# Shaping a nanobody against the toxin RelE

The starting design is a 117-residue nanobody directed at the addiction module toxin RelE from Candidatus Roizmanbacteria, possibly a single domain of that protein.

Target: MYSIYLYKSRTDRPIIEKFIDSMDKDMQVRVRNAMRLLQTYGLVLLHNDFVRKIHQHPDIYELRLKGSIHIRLLFFLYNHSSFVIVHGYIKKSQKLPRRDIDIALKRVREFE

Starting nanobody: EVQLVESGGGLVQTGGSLRLSCTASGSTLSNLVLGWYRQVPGTQYELVAGILNSDITNYEDSVKGRFTISRDNAKNTLYLQMNSLKPEDTGMYYCAGFRLKTADGSWGQGTQVTVSS

A model of the two together, with the target as the first chain:
Amino acid sequence: MYSIYLYKSRTDRPIIEKFIDSMDKDMQVRVRNAMRLLQTYGLVLLHNDFVRKIHQHPDIYELRLKGSIHIRLLFFLYNHSSFVIVHGYIKKSQKLPRRDIDIALKRVREFE
Amino acid sequence: EVQLVESGGGLVQTGGSLRLSCTASGSTLSNLVLGWYRQVPGTQYELVAGILNSDITNYEDSVKGRFTISRDNAKNTLYLQMNSLKPEDTGMYYCAGFRLKTADGSWGQGTQVTVSS
Repeated sequence: MYSIYLYKSRTDRPIIEKFIDSMDKDMQVRVRNAMRLLQTYGLVLLHNDFVRKIHQHPDIYELRLKGSIHIRLLFFLYNHSSFVIVHGYIKKSQKLPRRDIDIALKRVREFE
Repeated sequence: EVQLVESGGGLVQTGGSLRLSCTASGSTLSNLVLGWYRQVPGTQYELVAGILNSDITNYEDSVKGRFTISRDNAKNTLYLQMNSLKPEDTGMYYCAGFRLKTADGSWGQGTQVTVSS
């Protein structure tokens, strides 16, 4: 079983929690369910398009959630047993999410 | 809407066995990622065992080798075989199913498992 952590800034701001709290109640429940699935199965979820690898060196993954809005949670594996959610955004187009990847990269590198 | 109904809980002595069942209606289990969860009094819910629609399984470390999750698609039923039960396995056991991509979920009502010394 994996641990799930939500990124906090250097000033201990709960950035990911605030992103989740900004959603309606149904989406908040679904996000919690999605994190339970990630905790349970880890990267086995890559095989069903629920999780996708979006960057290498360092490896960054995207948890993909469909609903009234399309949510993306970017995360990485820290140590051998912890996933850290470093960024969340609403998918609005099919364009490559360069800004969101850059934000996630910066945060992931704080753990190096 | 998927409805899930658990059964098979009860009182058993340490070292004993129980088999929990979870029957689905309103949709087939093959459309869901399934799991058994438990709540020990005074604690949060914890995952006990999960099974993907590809039959890949995962177990909480404390139950590995003692518990087996399985499903019978013909009966639309999920099972948890619990062997070598310990008092710390006491709790309310819930069946849950989630659709991938949306993470919509349904939970059963729970079935009590009590393991006596």

The nanobody sits against a largely helical face. Its CDR1 and CDR2 gather around target Tyr41, its framework reaches Met1 and Thr40, and its CDR3 spans a patch that includes Arg30, Asn33, Phe50 and Lys66. Numbering is sequential along each chain, with no antibody scheme applied.

All structures here are modeled, and every verdict on binding is a prediction drawn from them, not a measurement. Each variant mutates the parent sequence, meaning the best nanobody so far, and its mutations carry forward only if it outranks that parent.

## Variant 1

Gly50 in CDR2 grazes target Tyr41, and Gly105 in CDR3 grazes target Asn33. True or false: mutating glycine 50 to phenylalanine and glycine 105 to lysine changes binding very little.

False; predicted binding deteriorates sharply, and no reliable pose emerges. Either site may lack room for a large side chain.

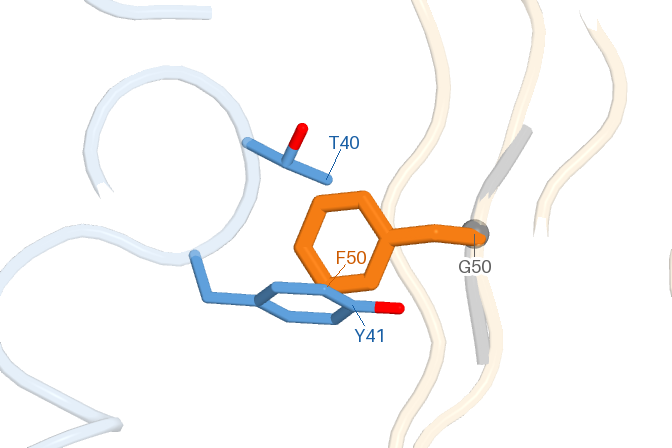
Phe50 is laid onto the parent's pose near target Thr40 and Tyr41, with the old residue gray, the new orange and the target blue. These views use one predicted model apiece and draw its polar contacts as dashes; the text follows the consensus of the predictions, so the two can differ.

## Variant 2

In CDR3, Lys101 shares a backbone hydrogen bond with target Lys66, bringing like charges close. Ala103 rests against target Arg30 and Ala34, and its backbone bonds to Asn33. Is mutating lysine 101 to arginine and alanine 103 to glutamate harmful or helpful?

Very harmful, by prediction, with the placement left uncertain. Arginine keeps the positive charge, while glutamate may be too large or polar for alanine's niche.

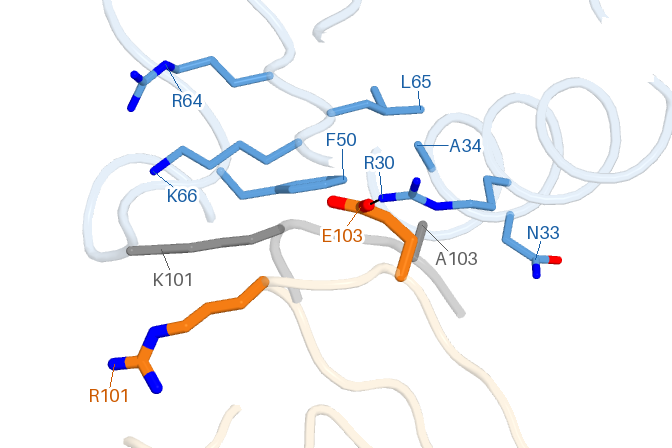
Arg101 and Glu103 are shown with target Arg30, Asn33, Ala34 and Lys66.

## Variant 3

In CDR2, Leu52 leans on target Tyr41, while Asn58 contacts Thr40 and Tyr41 and hydrogen-bonds to the Thr40 backbone. Would mutating leucine 52 to tryptophan and asparagine 58 to serine compromise the nanobody's hold?

Yes, the predicted hold weakens, and the model settles on no clear pose. Tryptophan could crowd the site, or serine could fall short of Thr40.

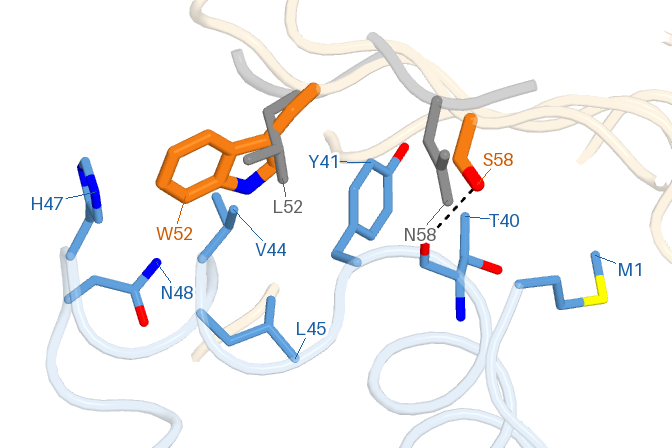
Trp52 and Ser58 appear with target Thr40, Tyr41 and Val44.

## Variant 4

Near the contact between Leu52 and target Tyr41, CDR2's Ile56 rests on target Val44. Would a variant with leucine 52 to aspartate and isoleucine 56 to methionine outcompete the parent sequence?

No, it is expected to lose badly, and its pose is unresolved. A charge in place of a hydrophobic contact is a plausible cause, though methionine may contribute.

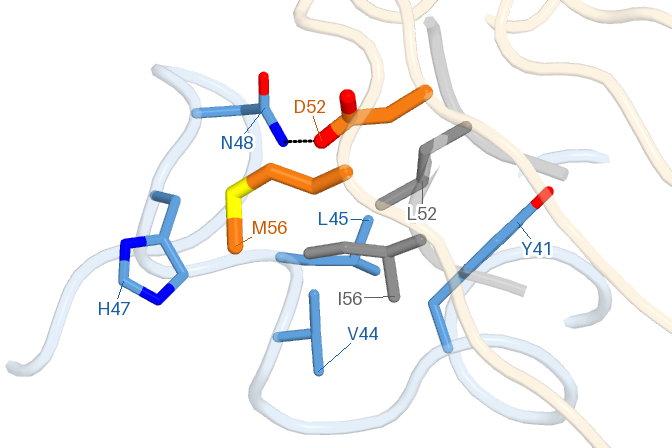
Asp52 and Met56 are drawn with target Tyr41, Val44 and His47.

## Variant 5

Leu100 in CDR3 lies against target Asn48 and Phe50. How should leucine 100 to tryptophan rank against the parent sequence?

Below it in predicted binding, without a dependable pose. In this background, the larger ring seems hard to accommodate.

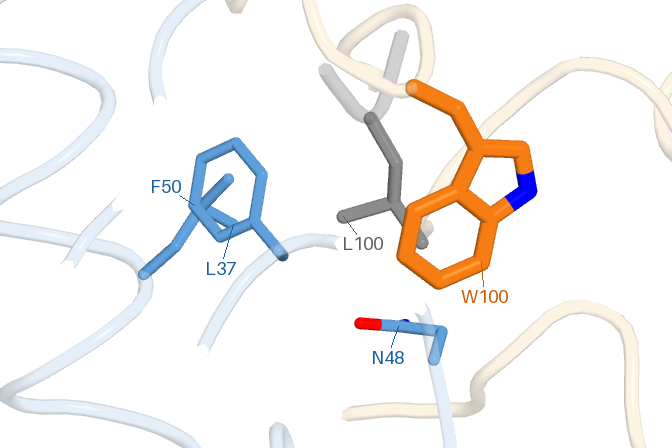
Trp100 is shown with target Leu37, Asn48 and Phe50.

## Variant 6

The nanobody's Lys101 bonds to target Lys66 through the backbone, with their positive charges nearby. Suppose lysine 101 to aspartate is swapped in. Would that be an upgrade?

Yes, a predicted upgrade, and this becomes the parent sequence. The backbone bond survives, and framework Tyr37 gains contact with target Arg36. No salt bridge to Lys66 appears, so the benefit probably comes from relieving repulsion and complementing the local charge.

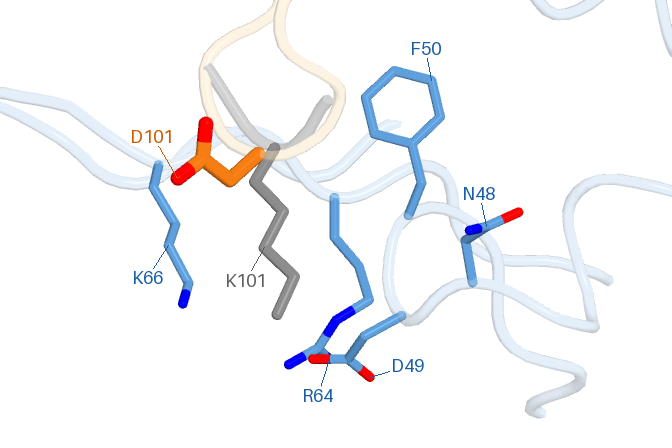
Asp101 appears with target Asp49, Arg64 and Lys66.

## Variant 7

The nanobody's Gly50 skims target Tyr41, while Phe98 in CDR3 nestles against target Asn33, Arg36 and Leu37. True or false: mutating glycine 50 to histidine and phenylalanine 98 to tyrosine changes binding very little.

False; modeled binding deteriorates greatly, with no trustworthy pose. Bulk at position 50 is again suspect, but tyrosine's hydroxyl could also fit poorly.

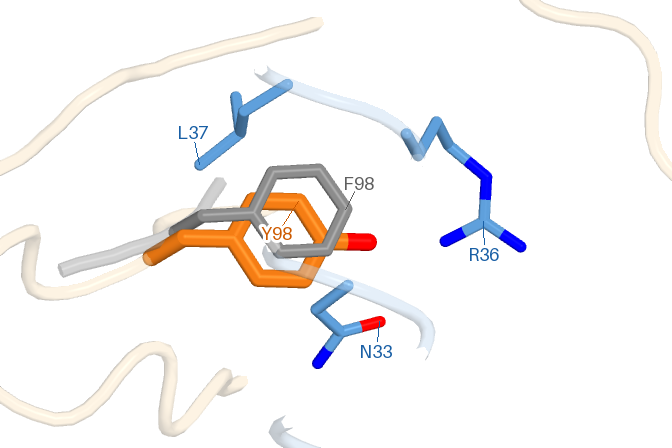
Tyr98 is drawn with target Asn33, Arg36 and Leu37.

## Variant 8

The nanobody's Asp101 holds the backbone bond to target Lys66, and its Gly50 lies at the edge of target Tyr41. Is mutating glycine 50 to leucine and aspartate 101 to serine harmful or helpful?

Strongly harmful in the model, which cannot place the nanobody reliably. Crowding at position 50 and loss of a useful negative charge are both possible.

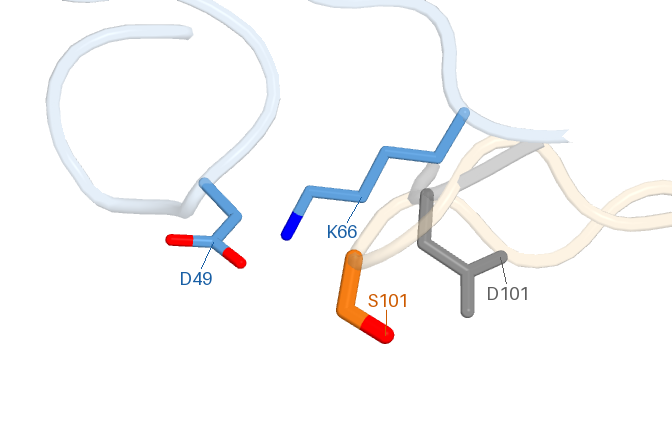
Ser101 is shown with target Asp49 and Lys66.

## Variant 9

Asn53 in CDR2 brushes target Asn48, while Asp101 bonds to the backbone of target Lys66. Would mutating asparagine 53 to histidine and aspartate 101 to serine compromise the hold?

Yes, it is predicted to loosen. His53 finds no lasting contact, and Ser101 retains the backbone bond. Aspartate's charge may matter beyond that bond, although the histidine could explain the decline too.

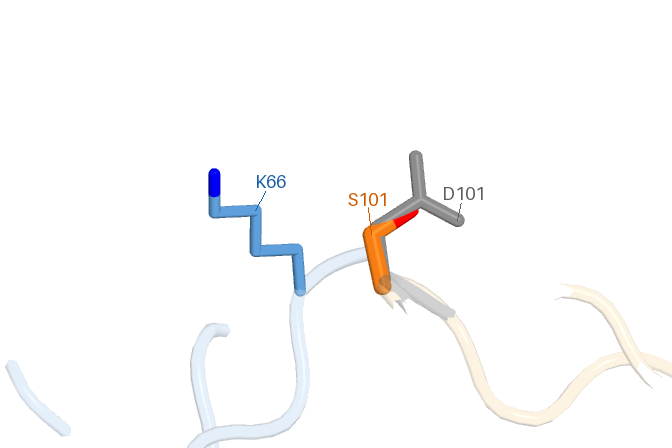
Ser101 appears with target Lys66.

## Variant 10

Leu29 in CDR1 has no consistent target contact, and Gly105 in CDR3 just reaches target Asn33. Would a variant with leucine 29 to isoleucine and glycine 105 to alanine outcompete the parent sequence?

Yes, by prediction it would, and both mutations carry forward. Ile29 stays off the target and Ala105 still only grazes Asn33, so the contacts do not explain the gain. Steadier loops are one possibility.

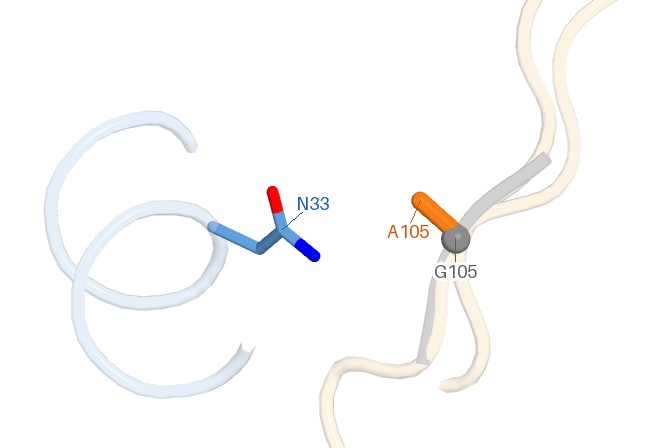
Ala105 is drawn with target Asn33.

## Variant 11

The nanobody's Asn58 touches target Thr40 and Tyr41 and bonds to the Thr40 backbone, while its Leu100 meets target Asn48 and Phe50. How should asparagine 58 to histidine with leucine 100 to phenylalanine rank?

Below the parent sequence in computed binding. Both new residues keep their neighbors, and Asp101 now presses on target Lys66. However, His58 lacks the hydrogen bond and framework Tyr37 leaves target Arg36, losses that may outweigh the gain.

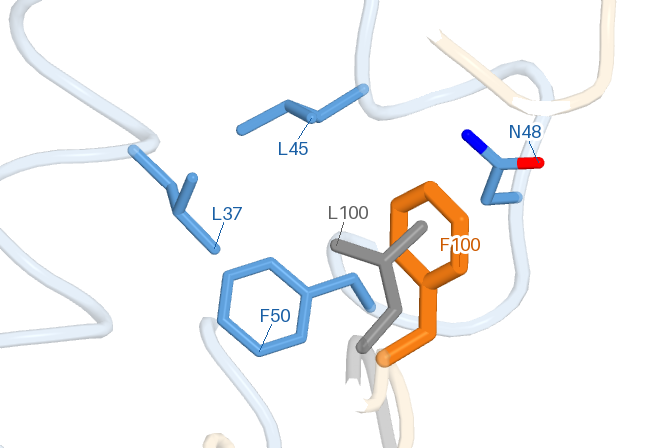
Phe100 is shown with target Leu37, Asn48 and Phe50.

## Variant 12

In CDR2, Gly50 sits just by target Tyr41, and Asn58 bonds to the backbone of target Thr40. Suppose glycine 50 to tyrosine and asparagine 58 to aspartate are swapped in. Would that be an upgrade?

No, a large predicted downgrade, with no credible pose. Tyrosine may obstruct the approach to Tyr41, and aspartate cannot donate a hydrogen bond as asparagine's amide can.

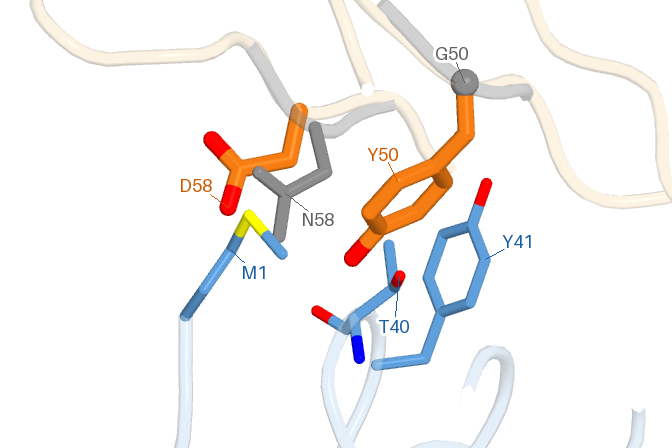
Tyr50 and Asp58 are laid onto the parent's pose with target Met1, Thr40 and Tyr41.

## Variant 13

Leu34 in CDR1 now only brushes target Tyr41, and Thr102 in CDR3 lightly touches target Arg30, Leu65 and Lys66. True or false: mutating leucine 34 to phenylalanine and threonine 102 to tyrosine changes binding very little.

False; predicted binding deteriorates steeply. Phe34's backbone bonds to Tyr41, Tyr102 lies on Lys66 and Gly67, and Asp101 forms a salt bridge with Lys66. Yet the nanobody's Val33 leaves target Leu37, and its Asp104 loses a salt bridge to Arg30 while moving clear of target Asp26. The rings may shift the loops, gaining local contacts at the expense of overall fit.

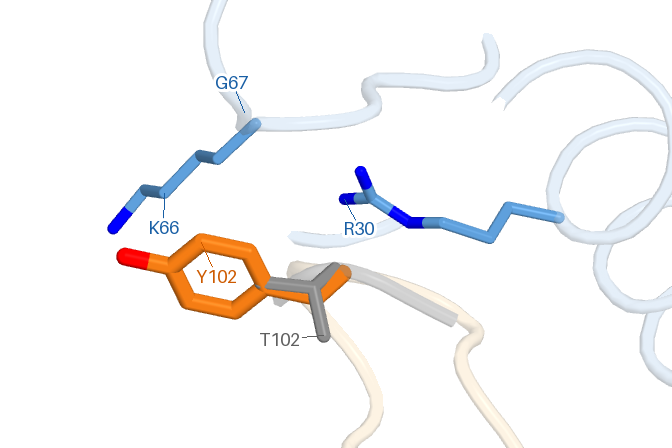
Tyr102 appears with target Arg30, Lys66 and Gly67.

## Variant 14

In CDR3, Asp101 bonds to the backbone of target Lys66, and Ala103 fits against target Arg30 and Ala34, its backbone bonded to Asn33. Is mutating aspartate 101 to lysine and alanine 103 to leucine harmful or helpful?

Very harmful, the model predicts. Leu103 adds contact with target Phe50 and Leu65, but Lys101 loses the backbone bond. The nanobody's Val33 and Asn58 also stop packing against target Leu37 and Thr40, respectively. Restored repulsion and leucine's bulk could both contribute.

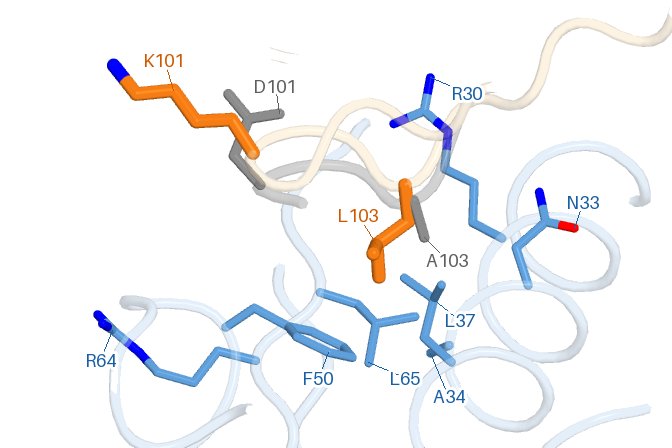
Lys101 and Leu103 are drawn with target Arg30, Ala34, Phe50 and Leu65.

## Variant 15

Ser54 in CDR2 has no stable target contact, while Ala103 occupies its niche by target Arg30, Asn33 and Ala34. Would mutating serine 54 to aspartate and alanine 103 to leucine compromise the hold?

Yes, severely, by prediction. Asp54 grazes target His47, neighboring Asn53 bonds to target Asn48, and Leu103 again reaches Phe50 and Leu65. Once more, the nanobody loses both the backbone bond to Lys66 and Val33's contact with Leu37. The repetition suggests that leucine wedges CDR3 out of place, though it is never tested alone.

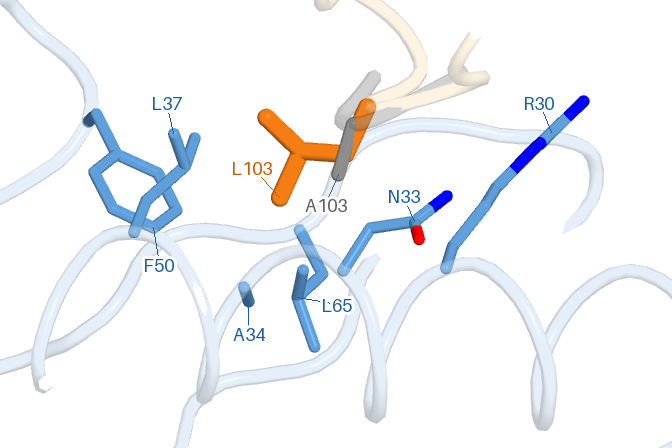
Leu103 is shown with target Arg30, Ala34, Phe50 and Leu65.

## Variant 16

The nanobody's Asn58 contacts target Tyr41 and bonds to the Thr40 backbone, and its Leu100 rests on target Asn48 and Phe50. Would a variant with asparagine 58 to threonine and leucine 100 to tryptophan outcompete the parent sequence?

Yes, it is expected to, and both mutations are kept. Thr58 retains Tyr41 but releases Thr40, and Trp100 only skims Asn48, Asp49 and Phe50. Framework Tyr37 now touches and hydrogen-bonds to target Thr40, and the nanobody's Leu34 regains its backbone bond to Tyr41. Meanwhile, its Ile51 loses a backbone bond to Tyr41, and its Val33 and Ala103 come away from target Leu37 and Arg30, respectively.

The nanobody appears to reseat slightly. Tryptophan alone was unfavorable in variant 5, so its effect may depend on background, or threonine may outweigh it.

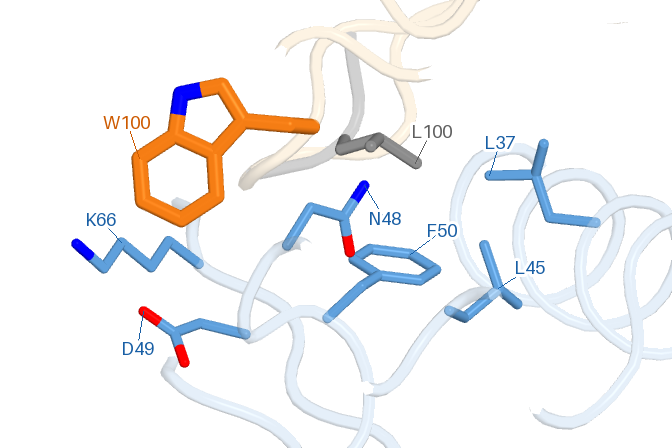
Trp100 appears with target Asn48, Asp49 and Phe50.

## Variant 17

In CDR2, Leu52 now lies among target Tyr41, Val44, His47 and Asn48, and Ser54 grazes His47. How should leucine 52 to asparagine with serine 54 to glutamate rank?

Far below the parent sequence in predicted binding, with an uncertain pose. Asparagine probably replaces leucine's hydrophobic packing poorly, although glutamate may share responsibility.

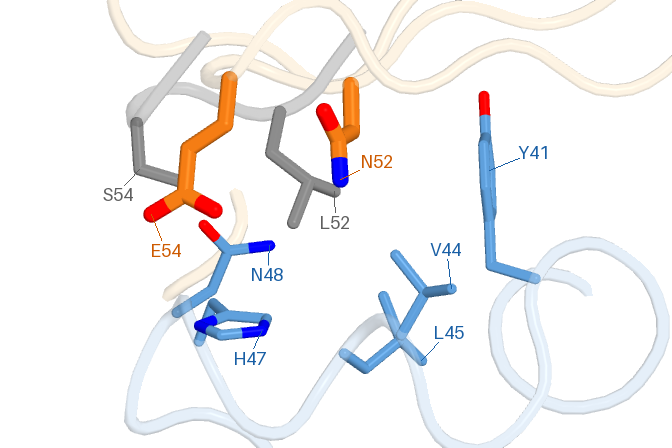
Asn52 and Glu54 are drawn with target Tyr41, Val44, His47 and Asn48.

## What the predictions favor

The best design is variant 16, which has a confidently modeled interface and is predicted to bind far better than the start. It carries leucine 29 to isoleucine, asparagine 58 to threonine, leucine 100 to tryptophan, lysine 101 to aspartate and glycine 105 to alanine.

Final nanobody: EVQLVESGGGLVQTGGSLRLSCTASGSTISNLVLGWYRQVPGTQYELVAGILNSDITTYEDSVKGRFTISRDNAKNTLYLQMNSLKPEDTGMYYCAGFRWDTADASWGQGTQVTVSS

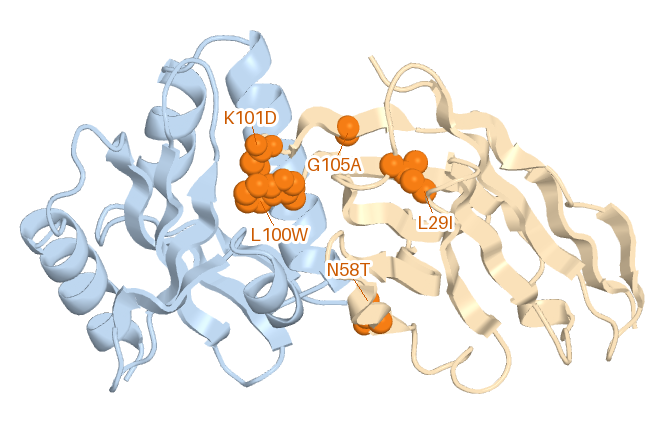
The final complex shows the target in pale blue, the nanobody in pale orange and the mutated side chains as orange spheres.

The predictions favor surrounding target Tyr41 with compact, largely hydrophobic side chains, here the nanobody's Val33, Leu47, Leu52 and Thr58, plus a backbone bond from Leu34. On the nanobody, aromatic Tyr37, Phe98 and Trp107 cover target Arg36, with Tyr37 also bonding to Thr40, and polar Asn53 bonds to target Asn48.

In CDR3, they favor aspartates facing the target's basic residues: Asp101 keeps its backbone bonded to Lys66, and Asp104 forms a salt bridge with Arg30. Only Asp101 has its benefit isolated by a single mutation. Small residues appear to suit nanobody positions 103 and 105, beside target Asn33, while tryptophan at 100 is supported only in the final combination.

The changes to avoid, mostly inferred from paired mutations, are bulk at nanobody positions 50 and 103, polar or oversized replacements for Leu52, and positive charge at 101. Extra local contacts are disfavored when they appear to pull the rest of the nanobody out of place.